Fitting an antibody Fv to a lipoyl-binding domain

This site poses a problem of mixed chemistry: exposed leucines and valines lie among acidic and basic side chains, so a binder has to cover nonpolar surface while accommodating charges of both signs. The target is a lipoyl-binding domain-containing protein from Thermoactinomycetaceae. Every structure and binding effect described here is computed, not measured.

Target sequence: MKIQSSIVSSYHGTVVKIFHPFSLSFRKDQPLFLIRTKEGLLKEVVADSPGTIHSFEVSVGDEVVPGMILAYTEEDLSDYESGHDSKASETC

Starting Fv: VH: EVQLVQSGAEVKKPGASVKVSCKASGYTFTEYVIYWVRQAPGQGLEWIGEIYAKYDLKNFNEKFKSRATLTVDTSTSTAYLELSSLRSEDTAVYYCARRGYSDYWGQGTLVTVSS VL: DIQMTQSPSSLSASVGDRVTITCKASQNIDDSLAWFQQKPGKAPKGLIRSASTLESGVPSRFSGSGSGTDFTLTISSLQPEDFATYYCQQVNHNSITFGQGTKVEIK

The two are predicted to dock like this:
Amino acid sequence: MKIQSSIVSSYHGTVVKIFHPFSLSFRKDQPLFLIRTKEGLLKEVVADSPGTIHSFEVSVGDEVVPGMILAYTEEDLSDYESGHDSKASETC
Amino acid sequence: EVQLVQSGAEVKKPGASVKVSCKASGYTFTEYVIYWVRQAPGQGLEWIGEIYAKYDLKNFNEKFKSRATLTVDTSTSTAYLELSSLRSEDTAVYYCARRGYSDYWGQGTLVTVSS
Amino acid sequence: DIQMTQSPSSLSASVGDRVTITCKASQNIDDSLAWFQQKPGKAPKGLIRSASTLESGVPSRFSGSGSGTDFTLTISSLQPEDFATYYCQQVNHNSITFGQGTKVEIK
């Protein structure tokens, strides 16, 4: 089962790196963005489910806020490994 | 508790290189940025660069980019700054610091460059 | 390349005085500014993050304000332990820049 979804920022900060997945495919808990917060901390934005990037909505250097869409995706919910709360890691 | 312990003072001649170590403890080394700052006698703070060990991401002050090398050894939780082609104006105290909600700083390493 | 300019470079003040230090960024940095205190022979210590948020354990006589390009650190009633050099710092996605420092001396 595939659904339309998005990757959103949990942080207020600046995009430092976009991890471009091979063939635009990503796995659960895969880092997709690295954000430097206003405090200077590096935080990862990770995928909650496996899927495919449809489009990137931000570039390195862009300012982002909590809830801002970073990418539109198509998520694959056929995976047995669903149900984990995935979050960006704390880098500070 | 977080600690950063730096190597001892160095005396170097112009043209030489110096390598300062910064051994970290009390946290997951690869999850935090280490940055390097120097302070010449009687002068202000000058950022040299930073390294994020998890992805080997580095950023440098353009002033130092050609002469500074930042590395890590994750097996020993140690960061290194190497500065080459030393000149007398490189005489300074060199600090490592871990970026966090609170920054933690090493004790500083005096590098003296003199003939 | 963002440049941070502090003023004044130094000032003399008495215990109990209100002290104001300013920091100007060469371009808009929103509120991404920190203040540090450094005493002789010691590593810097963080005071304020995000322009106005006091770090844990910092006395309430310290306050920060500003956004965009103009920022202020205020010490409302100077204490003996506040004689030090103060630095502003900006952080963006690929650099850190310090102001040149402001030395606060006893009058």
């Amino acid at each position: 089962m595939k659904i339309q979804s998005s990757i959103v920022s949990s942080y207020h900060g600046t995009v430092v790196k976009i991890f471009h997945p091979f063939s635009l495919s990503f796995r659960k808990d895969q880092p997709l963005f690295l954000i430097r917060t206003k405090e200077g901390l590096l935080k990862e934005v990770v995928a909650d489910s496996p899927g495919t990037i449809h489009s990137f909505e931000v570039s390195v250097g862009d300012e982002v806020v909590p809830g801002m869409i970073l990418a539109y995706t198509e998520e694959d919910l056929s995976d047995y490994e669903s149900g984990h709360d995935s979050k960006a890691s704390e880098t500070c | 508790e977080v600690q950063l312990v730096q190597s001892g003072a160095e005396v170097k001649k112009p043209g030489a290189s110096v390598k300062v170590s910064c051994k970290a403890s009390g946290y997951t080394f690869t999850e935090y940025v280490i940055y390097w700052v120097r302070q010449a006698p009687g002068q202000g703070l000058e950022w040299i660069g930073e390294i994020y060990a998890k992805y080997d991401l580095k950023n440098f002050n353009e002033k130092f980019k050609s002469r500074a090398t930042l590395t890590v050894d994750t097996s020993t939780s140690t960061a290194y700054l190497e500065l080459s082609s030393l000149r007398s104006e490189d005489t300074a105290v060199y600090y490592c610091a871990r970026r966090g909600y609170s920054d933690y700083w090493g004790q500083g390493t005096l590098v003296t460059v003199s003939s | 390349d963002i440049q941070m300019t502090q003023s004044p470079s130094s000032l003399s003040a008495s215990v109990g005085d209100r002290v104001t230090i300013t920091c100007k960024a060469s371009q808009n940095i929103d509120d991404s500014l920190a203040w540090f205190q450094q005493k002789p022979g010691k590593a810097p210590k963080g005071l304020i993050r995000s322009a106005s948020t006091l770090e844990s354990g910092v006395p309430s006589r310290f306050s920060g304000s500003g956004s965009g390009t103009d920022f202020t650190l205020t010490i409302s009633s100077l204490q003996p332990e506040d004689f030090a050099t103060y630095y502003c710092q900006q952080v963006n996605h690929n650099s850190i820049t310090f102001g040149q420092g402001t030395k606060v001396e006893i009058k």

HC and LC mark the binder's heavy and light chains, each numbered sequentially rather than by an antibody scheme. Each candidate is made from, and compared with, the baseline, meaning the best design so far.

Candidate 1. After HC G100R, in CDR-H3, the binder is predicted to lose affinity. The glycine only grazes target L41, and the arginine variant cannot be placed reliably, so contacts do not explain the loss. The starting design remains the baseline.

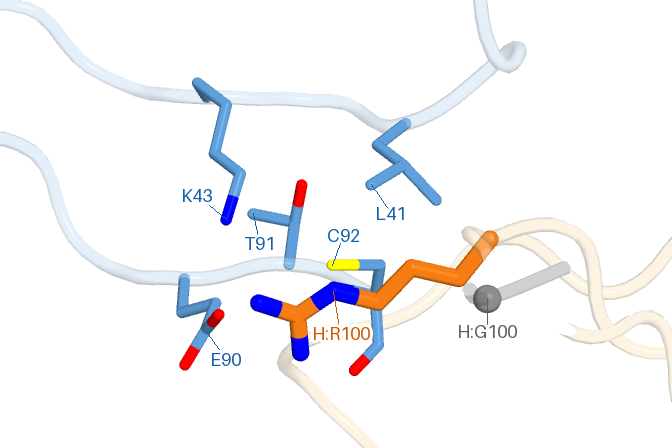
HC G100R overlaid on the earlier pose near target L41 and K43, with the old side chain gray, the new one orange and target residues blue. The close-ups each come from a single predicted structure, whose polar contacts are dashed; only those that persist from model to model count as bonds in the text.

Candidate 2. The variant with HC L57T and LC S50G looks, in prediction, like a worse binder. In the baseline's CDR2 loops, the leucine rests against target K17 and the serine hydrogen-bonds to target E39. Threonine has less nonpolar reach and glycine has no hydroxyl, so either could be responsible, but the new pose is uncertain. Neither is kept.

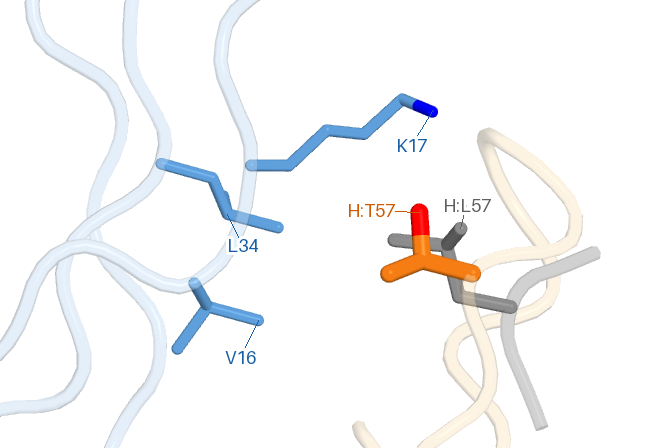
HC L57T beside target V16, K17 and L34.

Candidate 3. HC Y101W likely makes a looser binder, according to the calculation. This CDR-H3 tyrosine lies against target L41. The larger indole may fit poorly there, though no dependable pose is available to confirm that. Tyrosine stays.

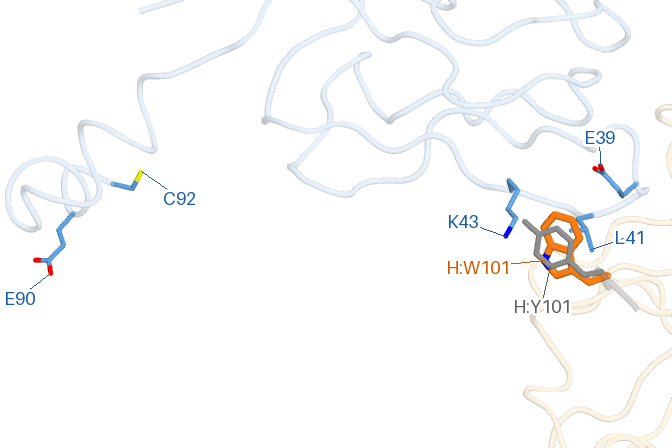
HC Y101W near target E39, L41 and K43.

Candidate 4. The HC Y55K substitution, in CDR-H2, sharply reduces predicted affinity and is dropped. Tyrosine does two jobs here, packing against target F19 and E44 and hydrogen-bonding to E44. Lysine might in principle pair with that glutamate, but no clear binding mode emerges. The missing ring is a plausible cause.

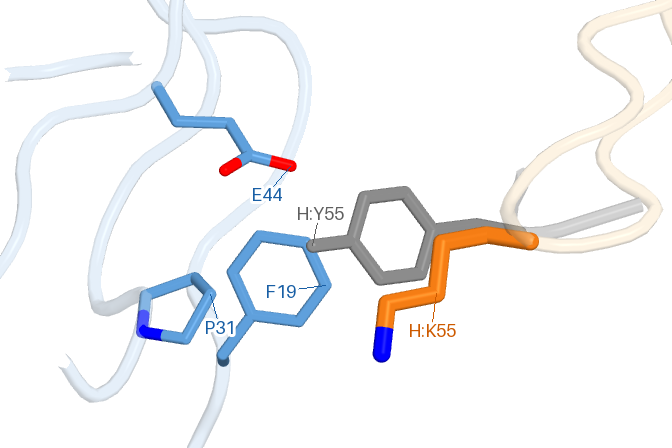
HC Y55K overlaid on the earlier pose, with target F19, P31 and E44.

Candidate 5. The binder bearing HC E50D and HC K54F is expected to engage the target far less tightly. Both original CDR-H2 residues form salt bridges, HC E50 with target R36 and HC K54 with target E44. Aspartate shortens the reach of one, and phenylalanine removes the charge of the other. The pose is unresolved and the two effects cannot be separated. Both substitutions are discarded.

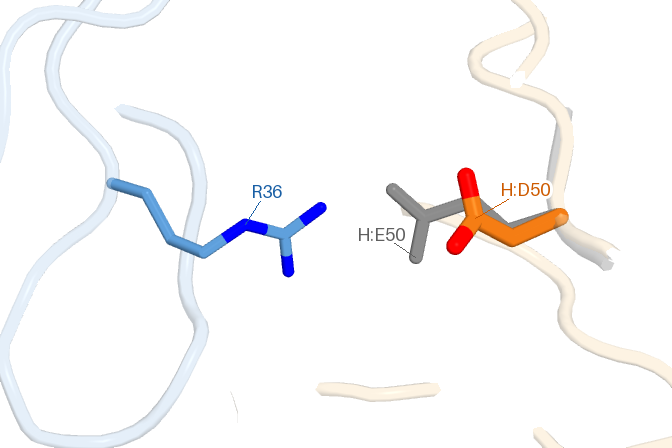
HC E50D overlaid on the earlier pose, with target R36.

Candidate 6. After LC D31E, in CDR-L1, the binder shows a gain in computed affinity. The local contacts do not explain it: aspartate forms a salt bridge with target K38, whereas glutamate only brushes it in this model. Elsewhere, HC R99 no longer sits close to the similarly charged target R36, which may relieve some repulsion. This becomes the baseline.

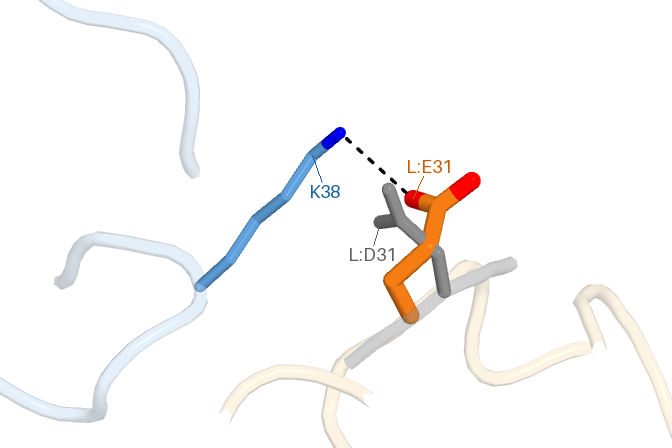
LC D31E beside target K38.

Candidate 7. The variant with HC Y52F and LC N92W looks like a better binder in the model. In CDR-H2, phenylalanine preserves the packing against target L34 and L42, nonpolar partners with no need for a hydroxyl. In CDR-L3, an asparagine that hardly reaches target R36 gives way to a tryptophan lying across target T14 and E63. LC D30 also gains a hydrogen bond to target H12. The added coverage may help, but neither substitution is tested alone. Both carry forward.

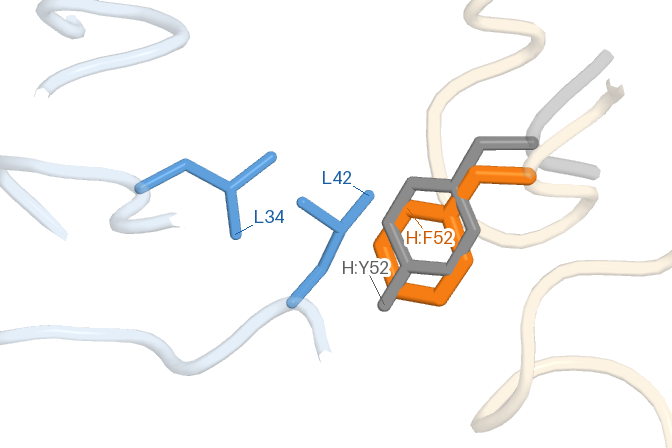
HC Y52F with target L34 and L42.

Candidate 8. HC G100Y is predicted to make a much looser binder. Tyrosine packs against target L41, which glycine scarcely meets, so extra contact alone is not enough. Since arginine also fares badly, the loop may need glycine's small size or backbone freedom. The baseline is unchanged.

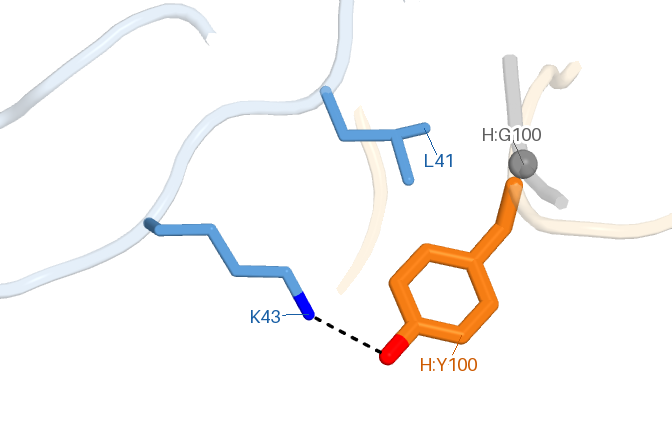
HC G100Y near target L41 and K43.

Candidate 9. The HC Y101G substitution greatly reduces modelled affinity and is set aside. Packing against target L41 dwindles to a marginal contact. A second consecutive glycine could also make CDR-H3 more flexible, and so more costly to order on binding.

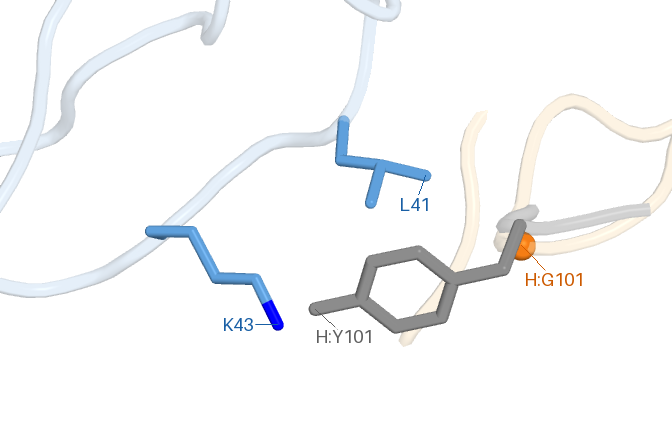
HC Y101G near target L41 and K43.

Candidate 10. The binder bearing HC R99K is computed to engage the target more tightly. Arginine at this CDR-H3 position contacts target G40 and L41, while lysine keeps the charge but contacts only G40. The gains appear in the other chain, where LC H93 adds hydrogen bonds to target T14 and the V15 backbone, plus packing against V16. The slimmer side chain may let the Fv settle differently. Lysine joins the baseline.

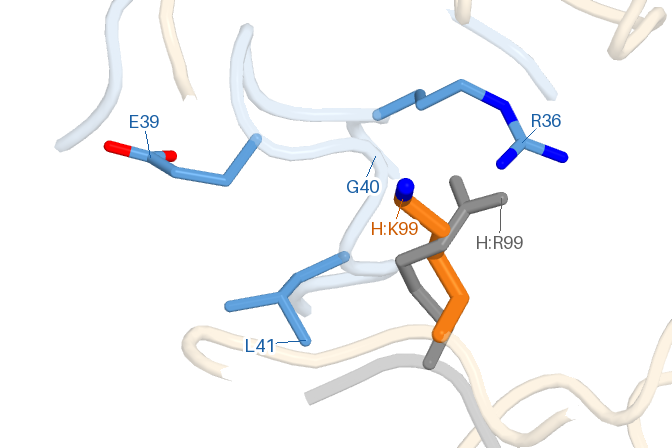
HC R99K among target R36, E39, G40 and L41.

Candidate 11. After LC H93F, in CDR-L3, the binder is expected to gain affinity. The residue's backbone still hydrogen-bonds to target T14 and R36. Histidine's hydrogen bonds to the backbone of target V15 and G61 disappear, but packing extends from T14, V16 and G61 to include V15 and V60. This valine-rich patch seems to reward a nonpolar ring more than those polar contacts. Phenylalanine is kept.

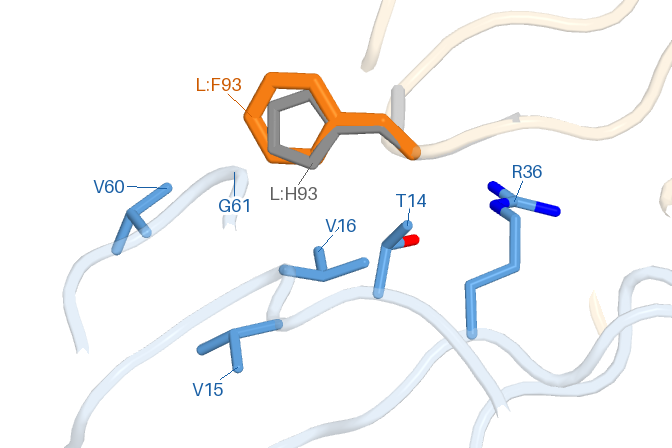
LC H93F with target T14, V15, V16, R36, V60 and G61.

Candidate 12. The variant with HC N59D and LC D30R looks like a worse binder by calculation. HC 59, in CDR-H2, loses its faint contact with target R36. At LC 30, arginine turns a like-charge approach to target E63 into a salt bridge, but the hydrogen bond to target H12 goes. So does the salt bridge that LC E31 makes with target K38 in the current baseline. These losses may outweigh the new pair, though neither substitution can be blamed alone. Both are dropped.

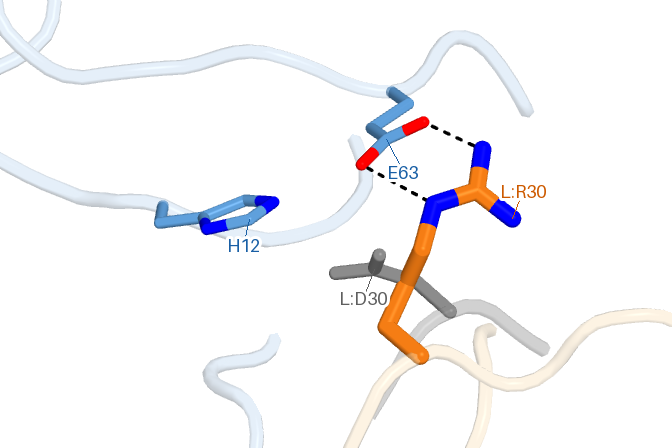
LC D30R with target H12 and E63.

Candidate 13. HC Y101D leaves the binder neither tighter nor looser in prediction. Tyrosine's packing against target E39 and L41 shrinks to a light touch on L41, and LC D30 stops packing against target E63. The ring therefore seems dispensable, which suggests that glycine's penalty here reflects loop flexibility and tryptophan's reflects bulk. The baseline retains tyrosine.

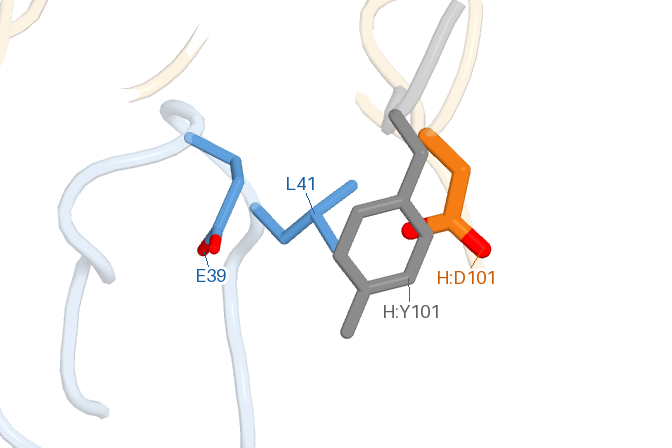
HC Y101D beside target E39 and L41.

Candidate 14. The HC N59Q substitution is neutral for predicted affinity and is not adopted. Asparagine skims target R36, while the longer glutamine skims V16, so neither amide appears to contribute much. LC D30 again loses its packing against target E63, at no evident cost.

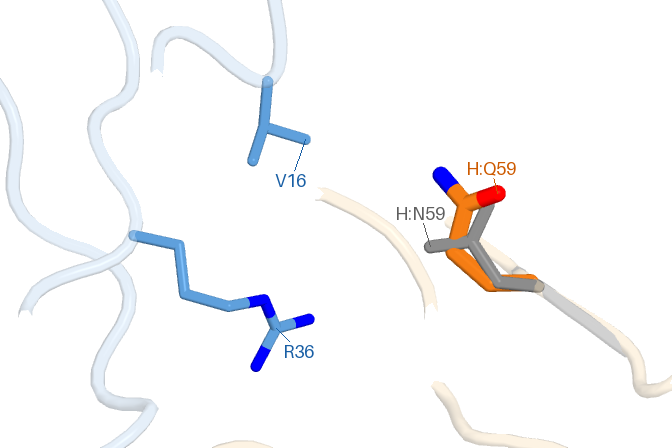
HC N59Q near target V16 and R36.

Candidate 15. The binder bearing LC F93L is modelled to engage the target less tightly. Leucine keeps the backbone hydrogen bonds to target T14 and R36 and still covers V16 and G61, but no longer packs against T14, V15 or V60. LC D30's packing against target E63 also lapses. Nonpolar character alone seems insufficient without the breadth of a ring, and phenylalanine stays.

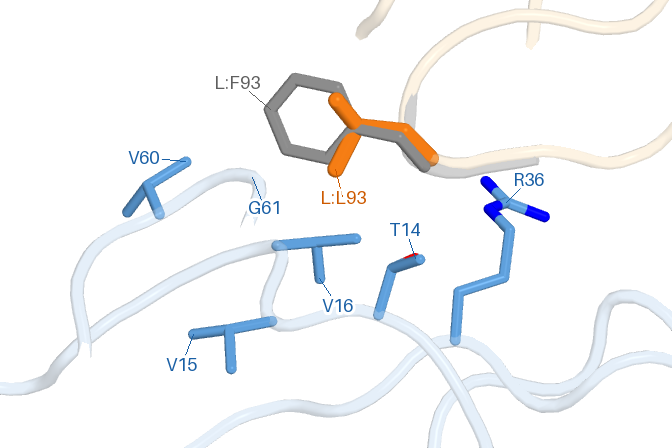
LC F93L with target T14, V15, V16, R36, V60 and G61.

Candidate 16. After HC G100Y, now made in the updated baseline, the binder shows a large loss in predicted affinity. Glycine's glancing contacts with target E39 and L41 become packing against L41, while HC Y32 loses its hold on that leucine. LC D30 leaves target H12 and E63 for a salt bridge with K38, which LC W92 now also contacts. Such distant changes suggest that bulk here shifts how the Fv sits. Glycine is retained.

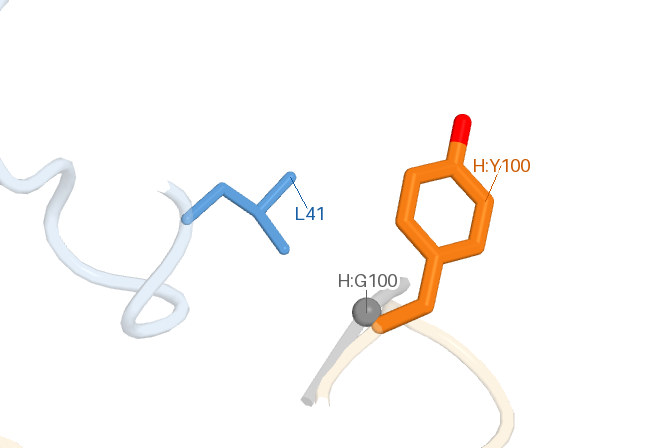
HC G100Y beside target L41.

The best design overall is candidate 11, which carries HC Y52F and R99K with LC D31E, N92W and H93F. It is predicted to bind far better than the start, and its interface is modelled with confidence.

Final Fv: VH: EVQLVQSGAEVKKPGASVKVSCKASGYTFTEYVIYWVRQAPGQGLEWIGEIFAKYDLKNFNEKFKSRATLTVDTSTSTAYLELSSLRSEDTAVYYCARKGYSDYWGQGTLVTVSS VL: DIQMTQSPSSLSASVGDRVTITCKASQNIDESLAWFQQKPGKAPKGLIRSASTLESGVPSRFSGSGSGTDFTLTISSLQPEDFATYYCQQVWFNSITFGQGTKVEIK

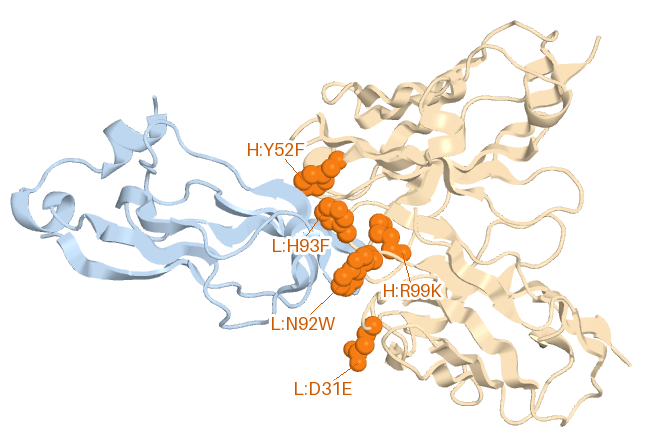
The final complex, with the target pale blue, the binder pale orange and side chains that differ from the start as orange spheres.

For this target, the predictions favor aromatic cover over the nonpolar patches. LC F93 spans target V15, V16 and V60 and outperforms histidine and leucine. HC Y55 lies against target F19 and L34 while hydrogen-bonding to E44. HC F52, on target L34 and L42, and LC W92, on target T14 and E63, are supported only as a pair.

Around those rings, the favored design matches charges: HC E50 with target R36, HC K54 with target E44, and LC E31 with target K38. It also keeps hydrogen bonds from LC S50 to target E39 and from LC D30 to target H12.

In CDR-H3, the predictions prefer lysine to arginine at HC 99 and glycine at HC 100, and they accept tyrosine or aspartate at HC 101. They argue against bulky residues at HC 100, glycine or tryptophan at HC 101, lysine at HC 55, and disturbing both CDR-H2 salt bridges at once.